Swapping residues in a three-helix minibinder against a MerR family regulator

The target is a MerR family transcriptional regulator from Bacteria.

Target sequence: MDTELIIFNEYCQKSHTDPTFIISLEEGGLIEIRTVDGERYLLASQLRELERYSHLYYDLSINIEGIDAIHHMLERMERLQQEVSFLRRQLRRFQTKDDFFQEEY

Starting binder, 82 residues: MRRRRRRRRRRRRRRFRRRMRRLLRFFNRYLGRYLSPEVFEVILDDFERLFDFLLDTGQSPEQAERVIMVLMSYFMDDLDDQ

Here is the predicted structure of the unmutated complex.
């Protein structure tokens, strides 16, 4: 098993989270609920995102549509930052190569 | 009358943008090397648009700012994990 699974009903009970909220997130494509042999599971890798969605919903009164808009905006921001970071690392390799030929001597 | 509402909305947006720039600069300064100047401005634009979205859905300016601060902390935490 490459991905750690958490029993859906156990998570909801322990975290005091309404199952219908998580099901609504899944219907919006924000979280995955995996069914294995008739039992529902959450992916452990998604728990941080789920906690954040729960905070937005329960503590900050953001509805599912708002959470969806927020998710897509943050995803876009992360992708842009990652791409720029990658390009900057490539530029530093080019600069370091030039510095090696000039400065090490 | 309608011009006055538009001016008030623009002033709120500018004040928000100034506050957000200070906060992002603070995180970038104290969290290290996470945002290039180019990415910084795009992220600031995106948070400003999200702020406007929250206002359009009926959030007060104060609540919208609180939400944006939380979202920024999520964003910075994710950058730190890289």
């Amino acid at each position: 098993m490459d991905t750690e699974l958490i029993i859906f009903n156990e998570y909801c009970q322990k975290s005091h989270t309404d199952p219908t909220f998580i099901i609504s997130l899944e219907e919006g494509g924000l979280i995955e609920i995996r069914t294995v042999d008739g039992e529902r599971y959450l992916l452990a890798s998604q728990l941080r995102e789920l906690e954040r969605y729960s905070h937005l919903y329960y503590d900050l009164s953001i509805n599912i549509e708002g959470i969806d808009a927020i998710h897509h905006m943050l995803e876009r921001m992360e992708r842009l930052q990652q791409e720029v970071s990658f390009l900057r690392r490539q530029l530093r390799r080019f600069q370091t190569k030039d510095d090696f030929f000039q400065e090490e001597y | 009358m309608r011009r006055r509402r538009r001016r008030r909305r623009r002033r709120r947006r500018r004040r928000f943008r100034r506050r957000m720039r200070r906060l992002l600069r603070f995180f970038n300064r104290y969290l290290g090397r996470y945002l290039s100047p180019e990415v910084f401005e795009v992220i600031l634009d995106d948070f400003e648009r999200l702020f406007d979205f929250l206002l359009d859905t009926g959030q007060s300016p104060e609540q919208a700012e609180r939400v944006i601060m939380v979202l920024m902390s999520y964003f910075m935490d994710d950058l730190d994990d890289q």

Every structure and every binding outcome below is a computed prediction, and none of it has been measured.

1. Step 1 makes four replacements in the starting binder: Y34F, S36K, V70L and D78E. The predicted binding outcome for the set, with the running best as the point of comparison, is a large loss, so the starting binder stays. Before the change, D78 on helix 3 forms salt bridges with the target's R48 and R52, V70 on the same helix rests on the target's L60, and S36 in a loop sits against the target's R88. Y34 has no steady contact. The model can't place the variant with confidence, so the new contacts are unknown. One possible factor is S36K, which brings a positive charge towards the positively charged R88.

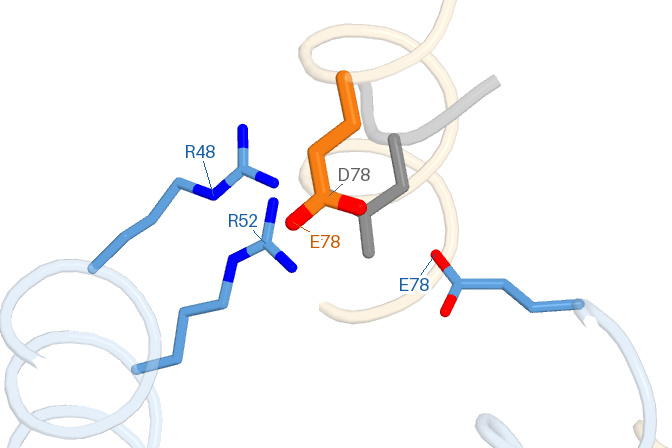
Close-up of D78E on the binder, with the old side chain in gray, the new one in orange and the target's R48, R52 and E78 in blue. These views use one predicted model apiece and draw its polar contacts as dashes; some don't hold up in repeat predictions, and the text doesn't count them.

2. Step 2 tries L35N + D78V on the starting binder. The pair appears to impair predicted binding to the target badly, and neither replacement is kept. L35, in the loop after helix 1, only grazes the target's Q81 to begin with. D78 does much more, pairing with the target's R48 and R52 while also lying close to its E78, an acid near an acid. The variant again has no trustworthy placement. A likely reason is that valine has no charge, so it can't form salt bridges with the two arginines.

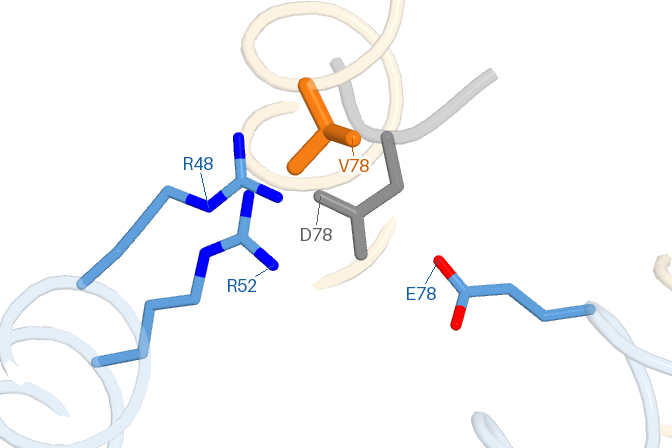
Close-up of D78V on the binder, with the target's R48, R52 and E78.

3. Step 3 puts F47L + F53L + F75L + D78E on the binder: predicted binding is far down vs. the running best, and the starting binder carries on. F47 and F53 are on helix 2, where F47 covers the target's M77 and F53 sits on its G66 and A69. F75, on helix 3, lies against the target's M77 and E78. No reliable pose comes out for the variant. Losing three aromatic rings at once may leave too little greasy surface, since leucine is smaller than phenylalanine, but D78E changes in the same step and can't be separated out.

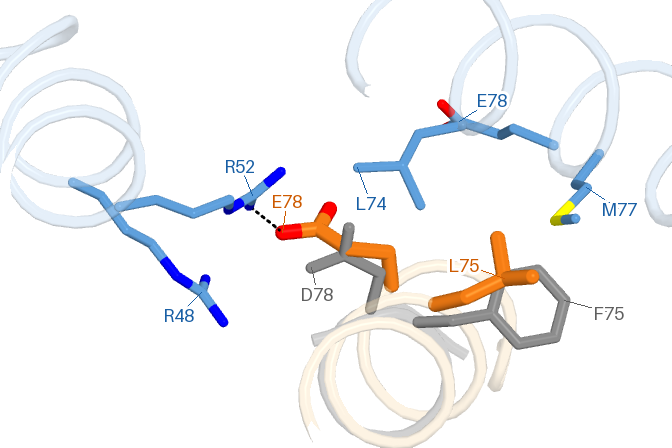
Close-up of F75L and D78E on the binder, with the target's R48, R52, L74, M77 and E78.

4. With S36L + V42M + D46F + L79H, step 4, binding weakens greatly in the prediction, and all four are dropped. In the running best, the helix 2 residue D46 has a salt bridge with the target's R76 and also touches its M77. V42 rests on the target's L80, L79 on its Q81, and S36 on its R88. The variant's pose is too uncertain to read new contacts from. Phenylalanine at 46 can't replace the acid's charge pairing with R76, which may be part of the problem.

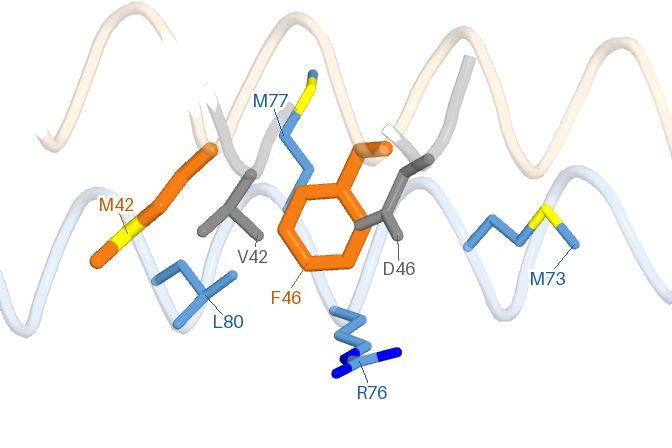
Close-up of V42M and D46F on the binder, with the target's M73, R76, M77 and L80.

5. Step 5 combines L35E + D46L + F47W + Q59V. The set likely disfavors complex formation, a plain predicted loss, so the starting binder is still the one to beat. This time the pose is readable. E35 now reaches the target's V84, W47 adds the target's L74 to its M77 contact, and V67 picks up the target's I62. V59 keeps only a faint touch on I62. L46 still lies against R76 and M77, but its salt bridge is gone. The lost charge pairing may outweigh the added contacts.

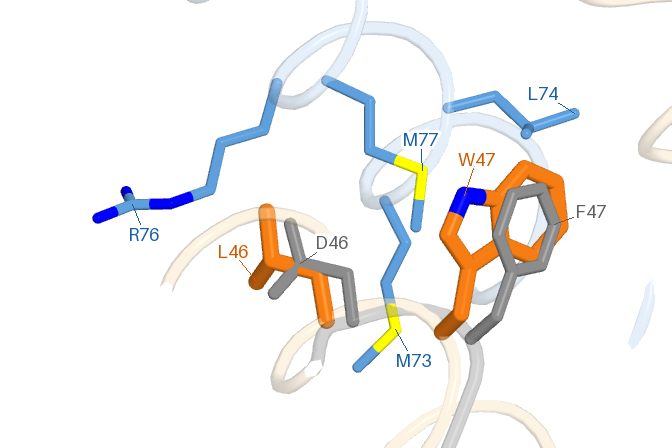
Close-up of D46L and F47W on the binder, with the target's M73, L74, R76 and M77.

6. Step 6 offers M1W + Q59H + Y74W + L79V. In the event of this set, affinity for the target will probably increase, by a plain margin, and all four replacements are carried forward. On helix 3, Y74 touches the target's R52 and makes a backbone H-bond to it. W74 gives up that bond but covers R52, H55 and L56. H59, in the loop between helices 2 and 3, H-bonds through its side chain to the backbone of the target's S61 and rests on I62, where Q59 barely made contact. V79 keeps L79's contact with Q81, and W1 touches nothing steadily. The larger aromatic surface of tryptophan may contribute, though the step doesn't isolate it.

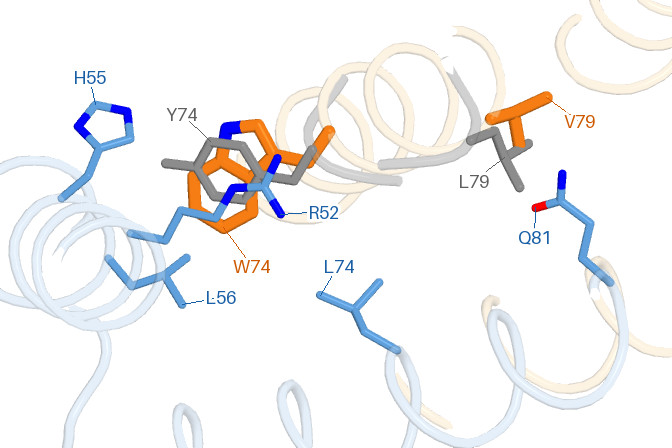
Close-up of Y74W and L79V on the binder, with the target's R52, H55, L56, L74 and Q81.

7. Step 7 tests G32M + Y34V + R49Y + V67Y. The predicted binding outcome, measured against the running best, is a large loss, and none of the four is kept. V67 on helix 3 sits on the target's L60 and I62. Y67 holds L60, adding a side-chain H-bond to its backbone, but loses I62. R49Y removes a positive charge that lies close to the target's R76, which ought to help if anything. M32 finds no steady contact and V34 only a faint one, while H59 loses its H-bond to S61. Tyrosine may simply be too bulky and polar for the spot valine fills at 67.

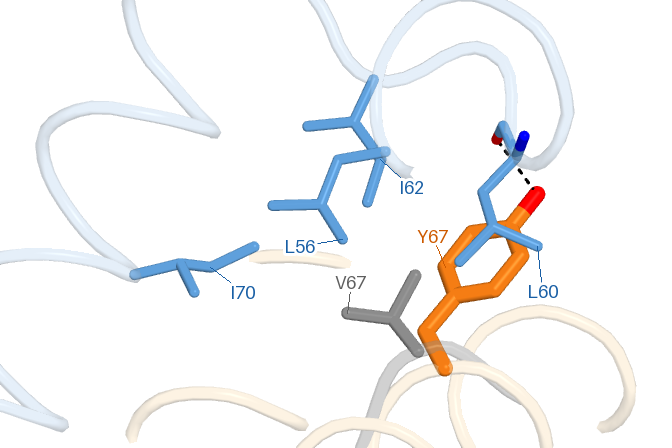
Close-up of V67Y on the binder, with the target's L56, L60, I62 and I70.

8. Step 8 brings in Y34W + V39K + D46H + V79R. Together they appear to impair predicted binding to the target severely, so the step 6 design remains the running best. Some contacts look better on paper: W34 reaches the target's V84, and K39 forms a salt bridge with its E83 while keeping L80. Against that, H46 still touches M73 and R76 but no longer has D46's salt bridge, and R79 keeps Q81 while sitting near the target's R88. Two positive charges that close should repel, which may be one cause among several.

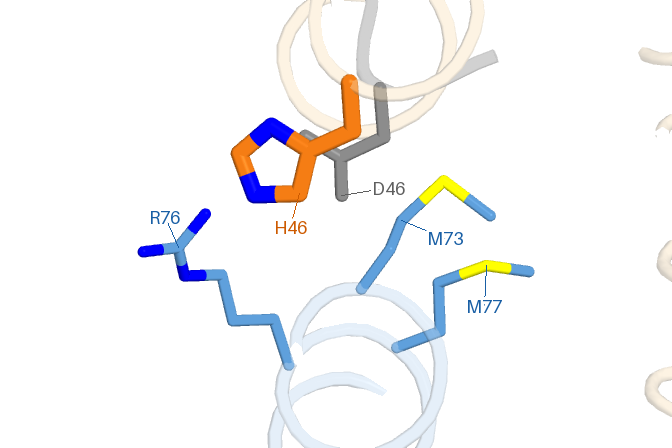
Close-up of D46H on the binder, with the target's M73, R76 and M77.

9. Step 9 puts D46A + F47Y + V70I + Q82F on the binder: predicted binding is well down vs. the running best, and the set is discarded. Y47 keeps F47's contacts with the target's M73 and M77, and I70 keeps V70's contact with its L60. F82 loses the weak touches that Q82 had at the end of the chain, and H59 loses its H-bond to S61. A46 still rests on M73, but alanine has no charge to pair with R76, and that is a plausible contributor to the loss.

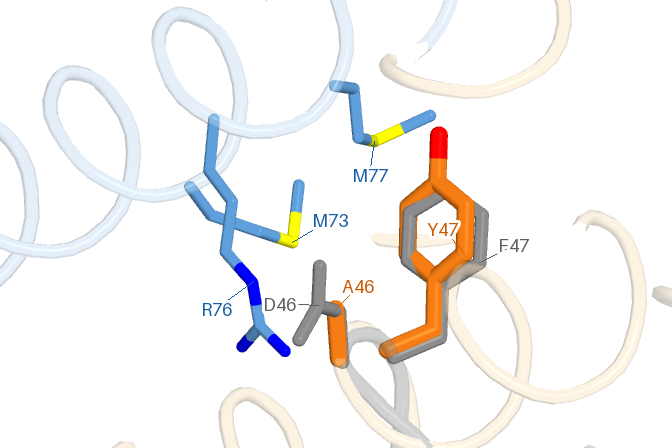
Close-up of D46A and F47Y on the binder, with the target's M73, R76 and M77.

10. With T57K + W74Y, step 10, predicted binding weakens greatly, and W74 stays in the running best. K57, at the end of helix 2, gains a salt bridge with the target's E65, where T57 has no steady contact. Y74 goes back to the starting residue: it recovers the backbone H-bond to R52 but gives up the target's H55 and L56. H59 also loses its H-bond to S61. The smaller aromatic surface at 74 is a reasonable suspect, though T57K arrives with it.

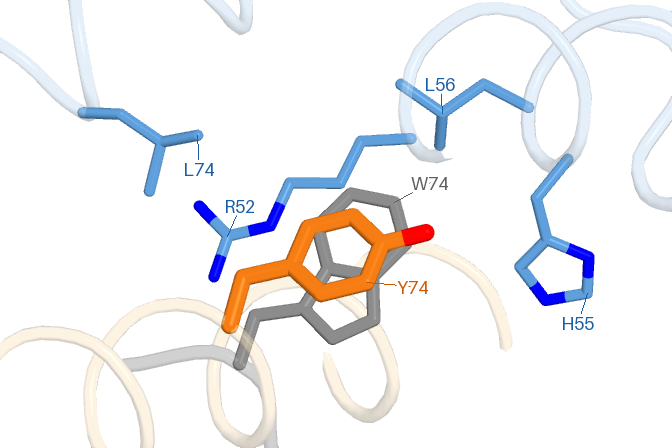
Close-up of W74Y on the binder, with the target's R52, H55, L56 and L74.

11. Step 11 pairs R66P + F75E, both on helix 3. The pair likely leaves complex formation unaffected in this prediction, and the running best isn't replaced. E75 loses F75's contact with the target's M77 and only brushes L74 and Q81. P66 keeps a faint touch on L60. Elsewhere I43 lets go of M77 and W74 of H55, while L50 gains A69 and T57 makes a backbone H-bond to the target's N63. H59 moves its side-chain H-bond from the backbone of S61 to that of N63. The new contacts may offset the lost ones.

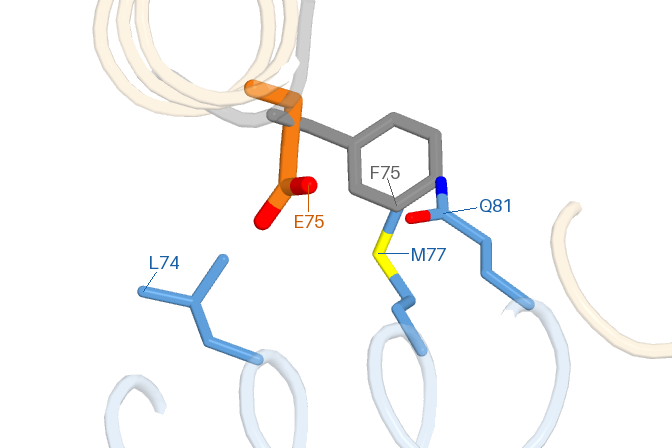
Close-up of F75E on the binder, with the target's L74, M77 and Q81.

12. Step 12 makes two replacements, I43V on helix 2 and L71T on helix 3. In the event of this pair, affinity for the target will probably increase, a plain gain, and both are carried forward. V43 keeps I43's contact with the target's M77. T71 stays on I70 but loses L74, and D46 gains a contact with M77 beside its salt bridge to R76. Both new side chains are smaller than the old ones, and the contact changes are too modest to explain the gain.

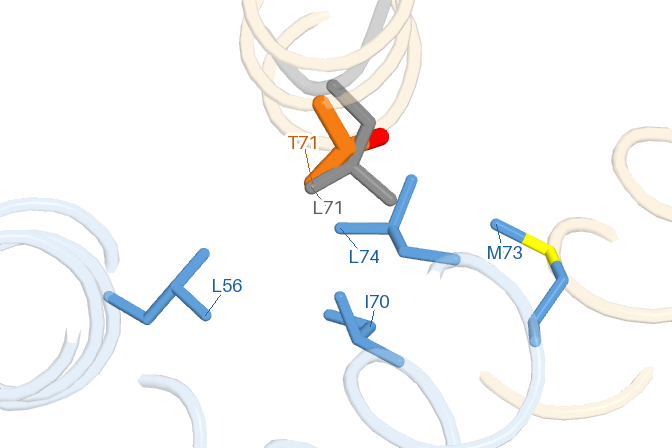
Close-up of L71T on the binder, with the target's L56, I70, M73 and L74.

13. Step 13 adds Y34F + T57S + S60T + E65L. Set against the running best, the predicted binding outcome is a gain, and all four replacements are carried forward. Position 34, at the end of helix 1, goes from grazing the target's Q81 to making a backbone H-bond to it. Positions 57, 60 and 65 have no steady contact before or after. T71 trades I70 for L74, F75 also gains L74, and V39 lets go of L80. Since the new H-bond comes from the backbone rather than the replaced side chain, the contacts don't say clearly why the set does better.

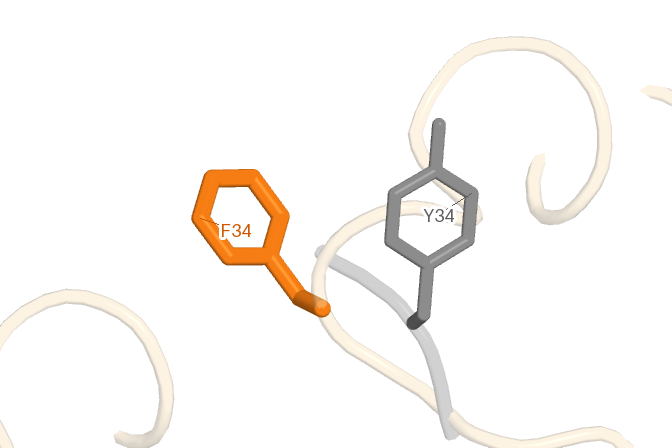
Close-up of Y34F on the binder, with no target residue close enough to be drawn.

14. Step 14 tries V42E + H59Y + T60S + R66K. The set appears to have no real effect on predicted binding to the target, so the step 13 design stays. E42 still touches the target's L80, and Y59 keeps I62 while adding a side-chain H-bond to the backbone of N63. S60 is as free of contacts as T60. K66 loses R66's contact with L60, and F53 loses G66, while V67 gains I70. Small gains and losses may cancel here.

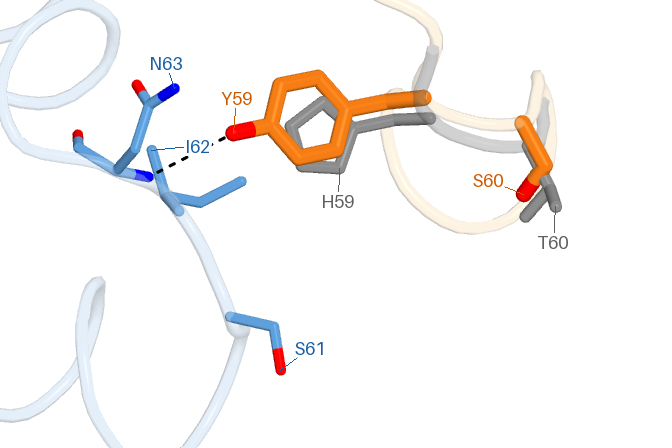
Close-up of H59Y and T60S on the binder, with the target's S61, I62 and N63.

15. Step 15 puts V39T + F47L + D52E + E62R on the binder: predicted binding is down vs. the running best, by a plain margin, and nothing is kept. V39 rests on the target's V84, while T39 only skims L80, Q81 and V84. L47 keeps M73 but loses M77, and F75 loses L74. Positions 52 and 62 have no steady contact either way. Less greasy surface on helix 2 may explain part of this, as threonine is more polar than valine and leucine smaller than phenylalanine.

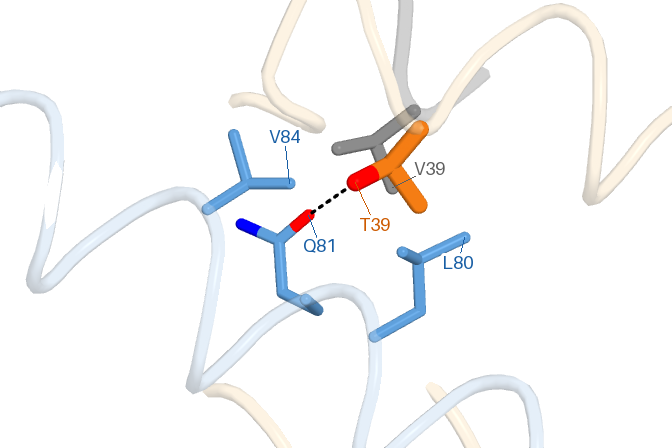
Close-up of V39T on the binder, with the target's L80, Q81 and V84.

16. With L35V + L50F + F75L + D81E, step 16, predicted binding weakens greatly, and the running best is unchanged. F50 keeps the target's I70 and M73 and adds A69. E81 keeps D81's salt bridge with R48, and V35 barely touches Q81, as L35 did. L75 holds L74 and M77 but loses E78, while D46 loses M77 and D78 moves away from E78. Those losses look too small to account for so large a drop, so the cause stays open.

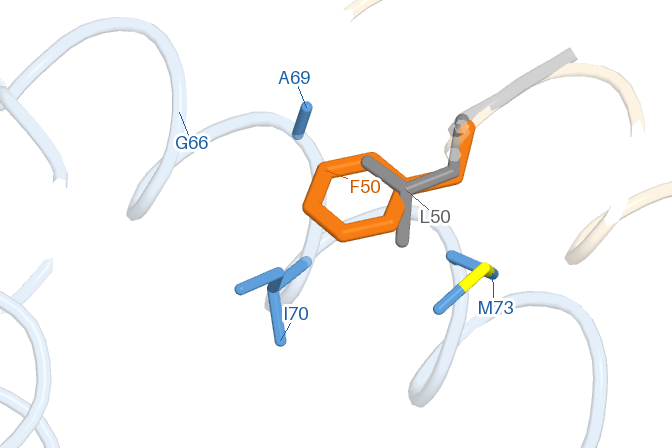
Close-up of L50F on the binder, with the target's G66, A69, I70 and M73.

The overall best is the step 13 design, which carries the replacements from steps 6, 12 and 13. It is predicted to bind far better than the starting binder, with a confidently modelled interface.

Final binder: WRRRRRRRRRRRRRRFRRRMRRLLRFFNRYLGRFLSPEVFEVVLDDFERLFDFLLDSGHTPEQALRVIMVTMSWFMDDVDDQ

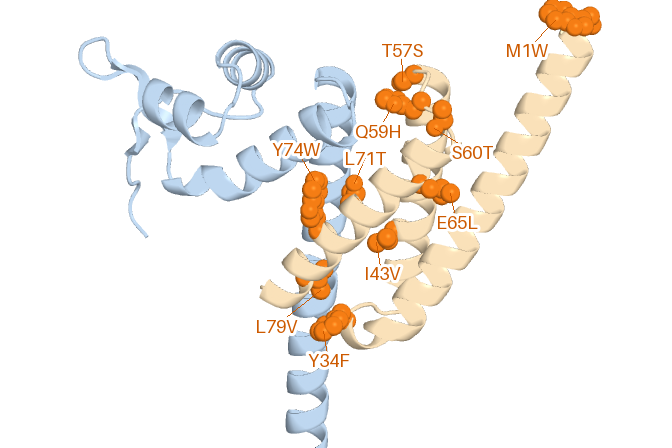
The whole final complex, with the target in pale blue, the binder in pale orange and the side chains that differ from the start shown as orange spheres.

What does this target want from a binder? The predictions favor a greasy helix 2 and helix 3 with acids placed to meet the target's arginines. D46 faces R76, and D78 and D81 face R48, with D78 also reaching R52. Every set that replaces D46 or D78 is predicted to lose, whether the newcomer is neutral, histidine or, at 78, the longer acid glutamate. D81E loses too, despite keeping its salt bridge, but always in company.

Between the charges, the predictions favor V39, V43, L50, V67, V70 and V79 as modest aliphatic side chains against the target's greasy residues and Q81. F47 and F53 are best left as phenylalanine on present evidence, and W74 looks better than tyrosine. Some positions seem more forgiving: V42E, H59Y, and R66 as proline or lysine all appear in sets that hold steady. F75 is ambiguous, since glutamate sits in a neutral set and leucine in two losing ones.

The main things to avoid are giving up the acids and adding positive charge near the target's R88, as S36K and V79R do. An added contact is also a poor guide by itself, because several losing sets gain salt bridges or greasy contacts. The replacements were always made in groups, so each of these lessons is a lead to test one residue at a time.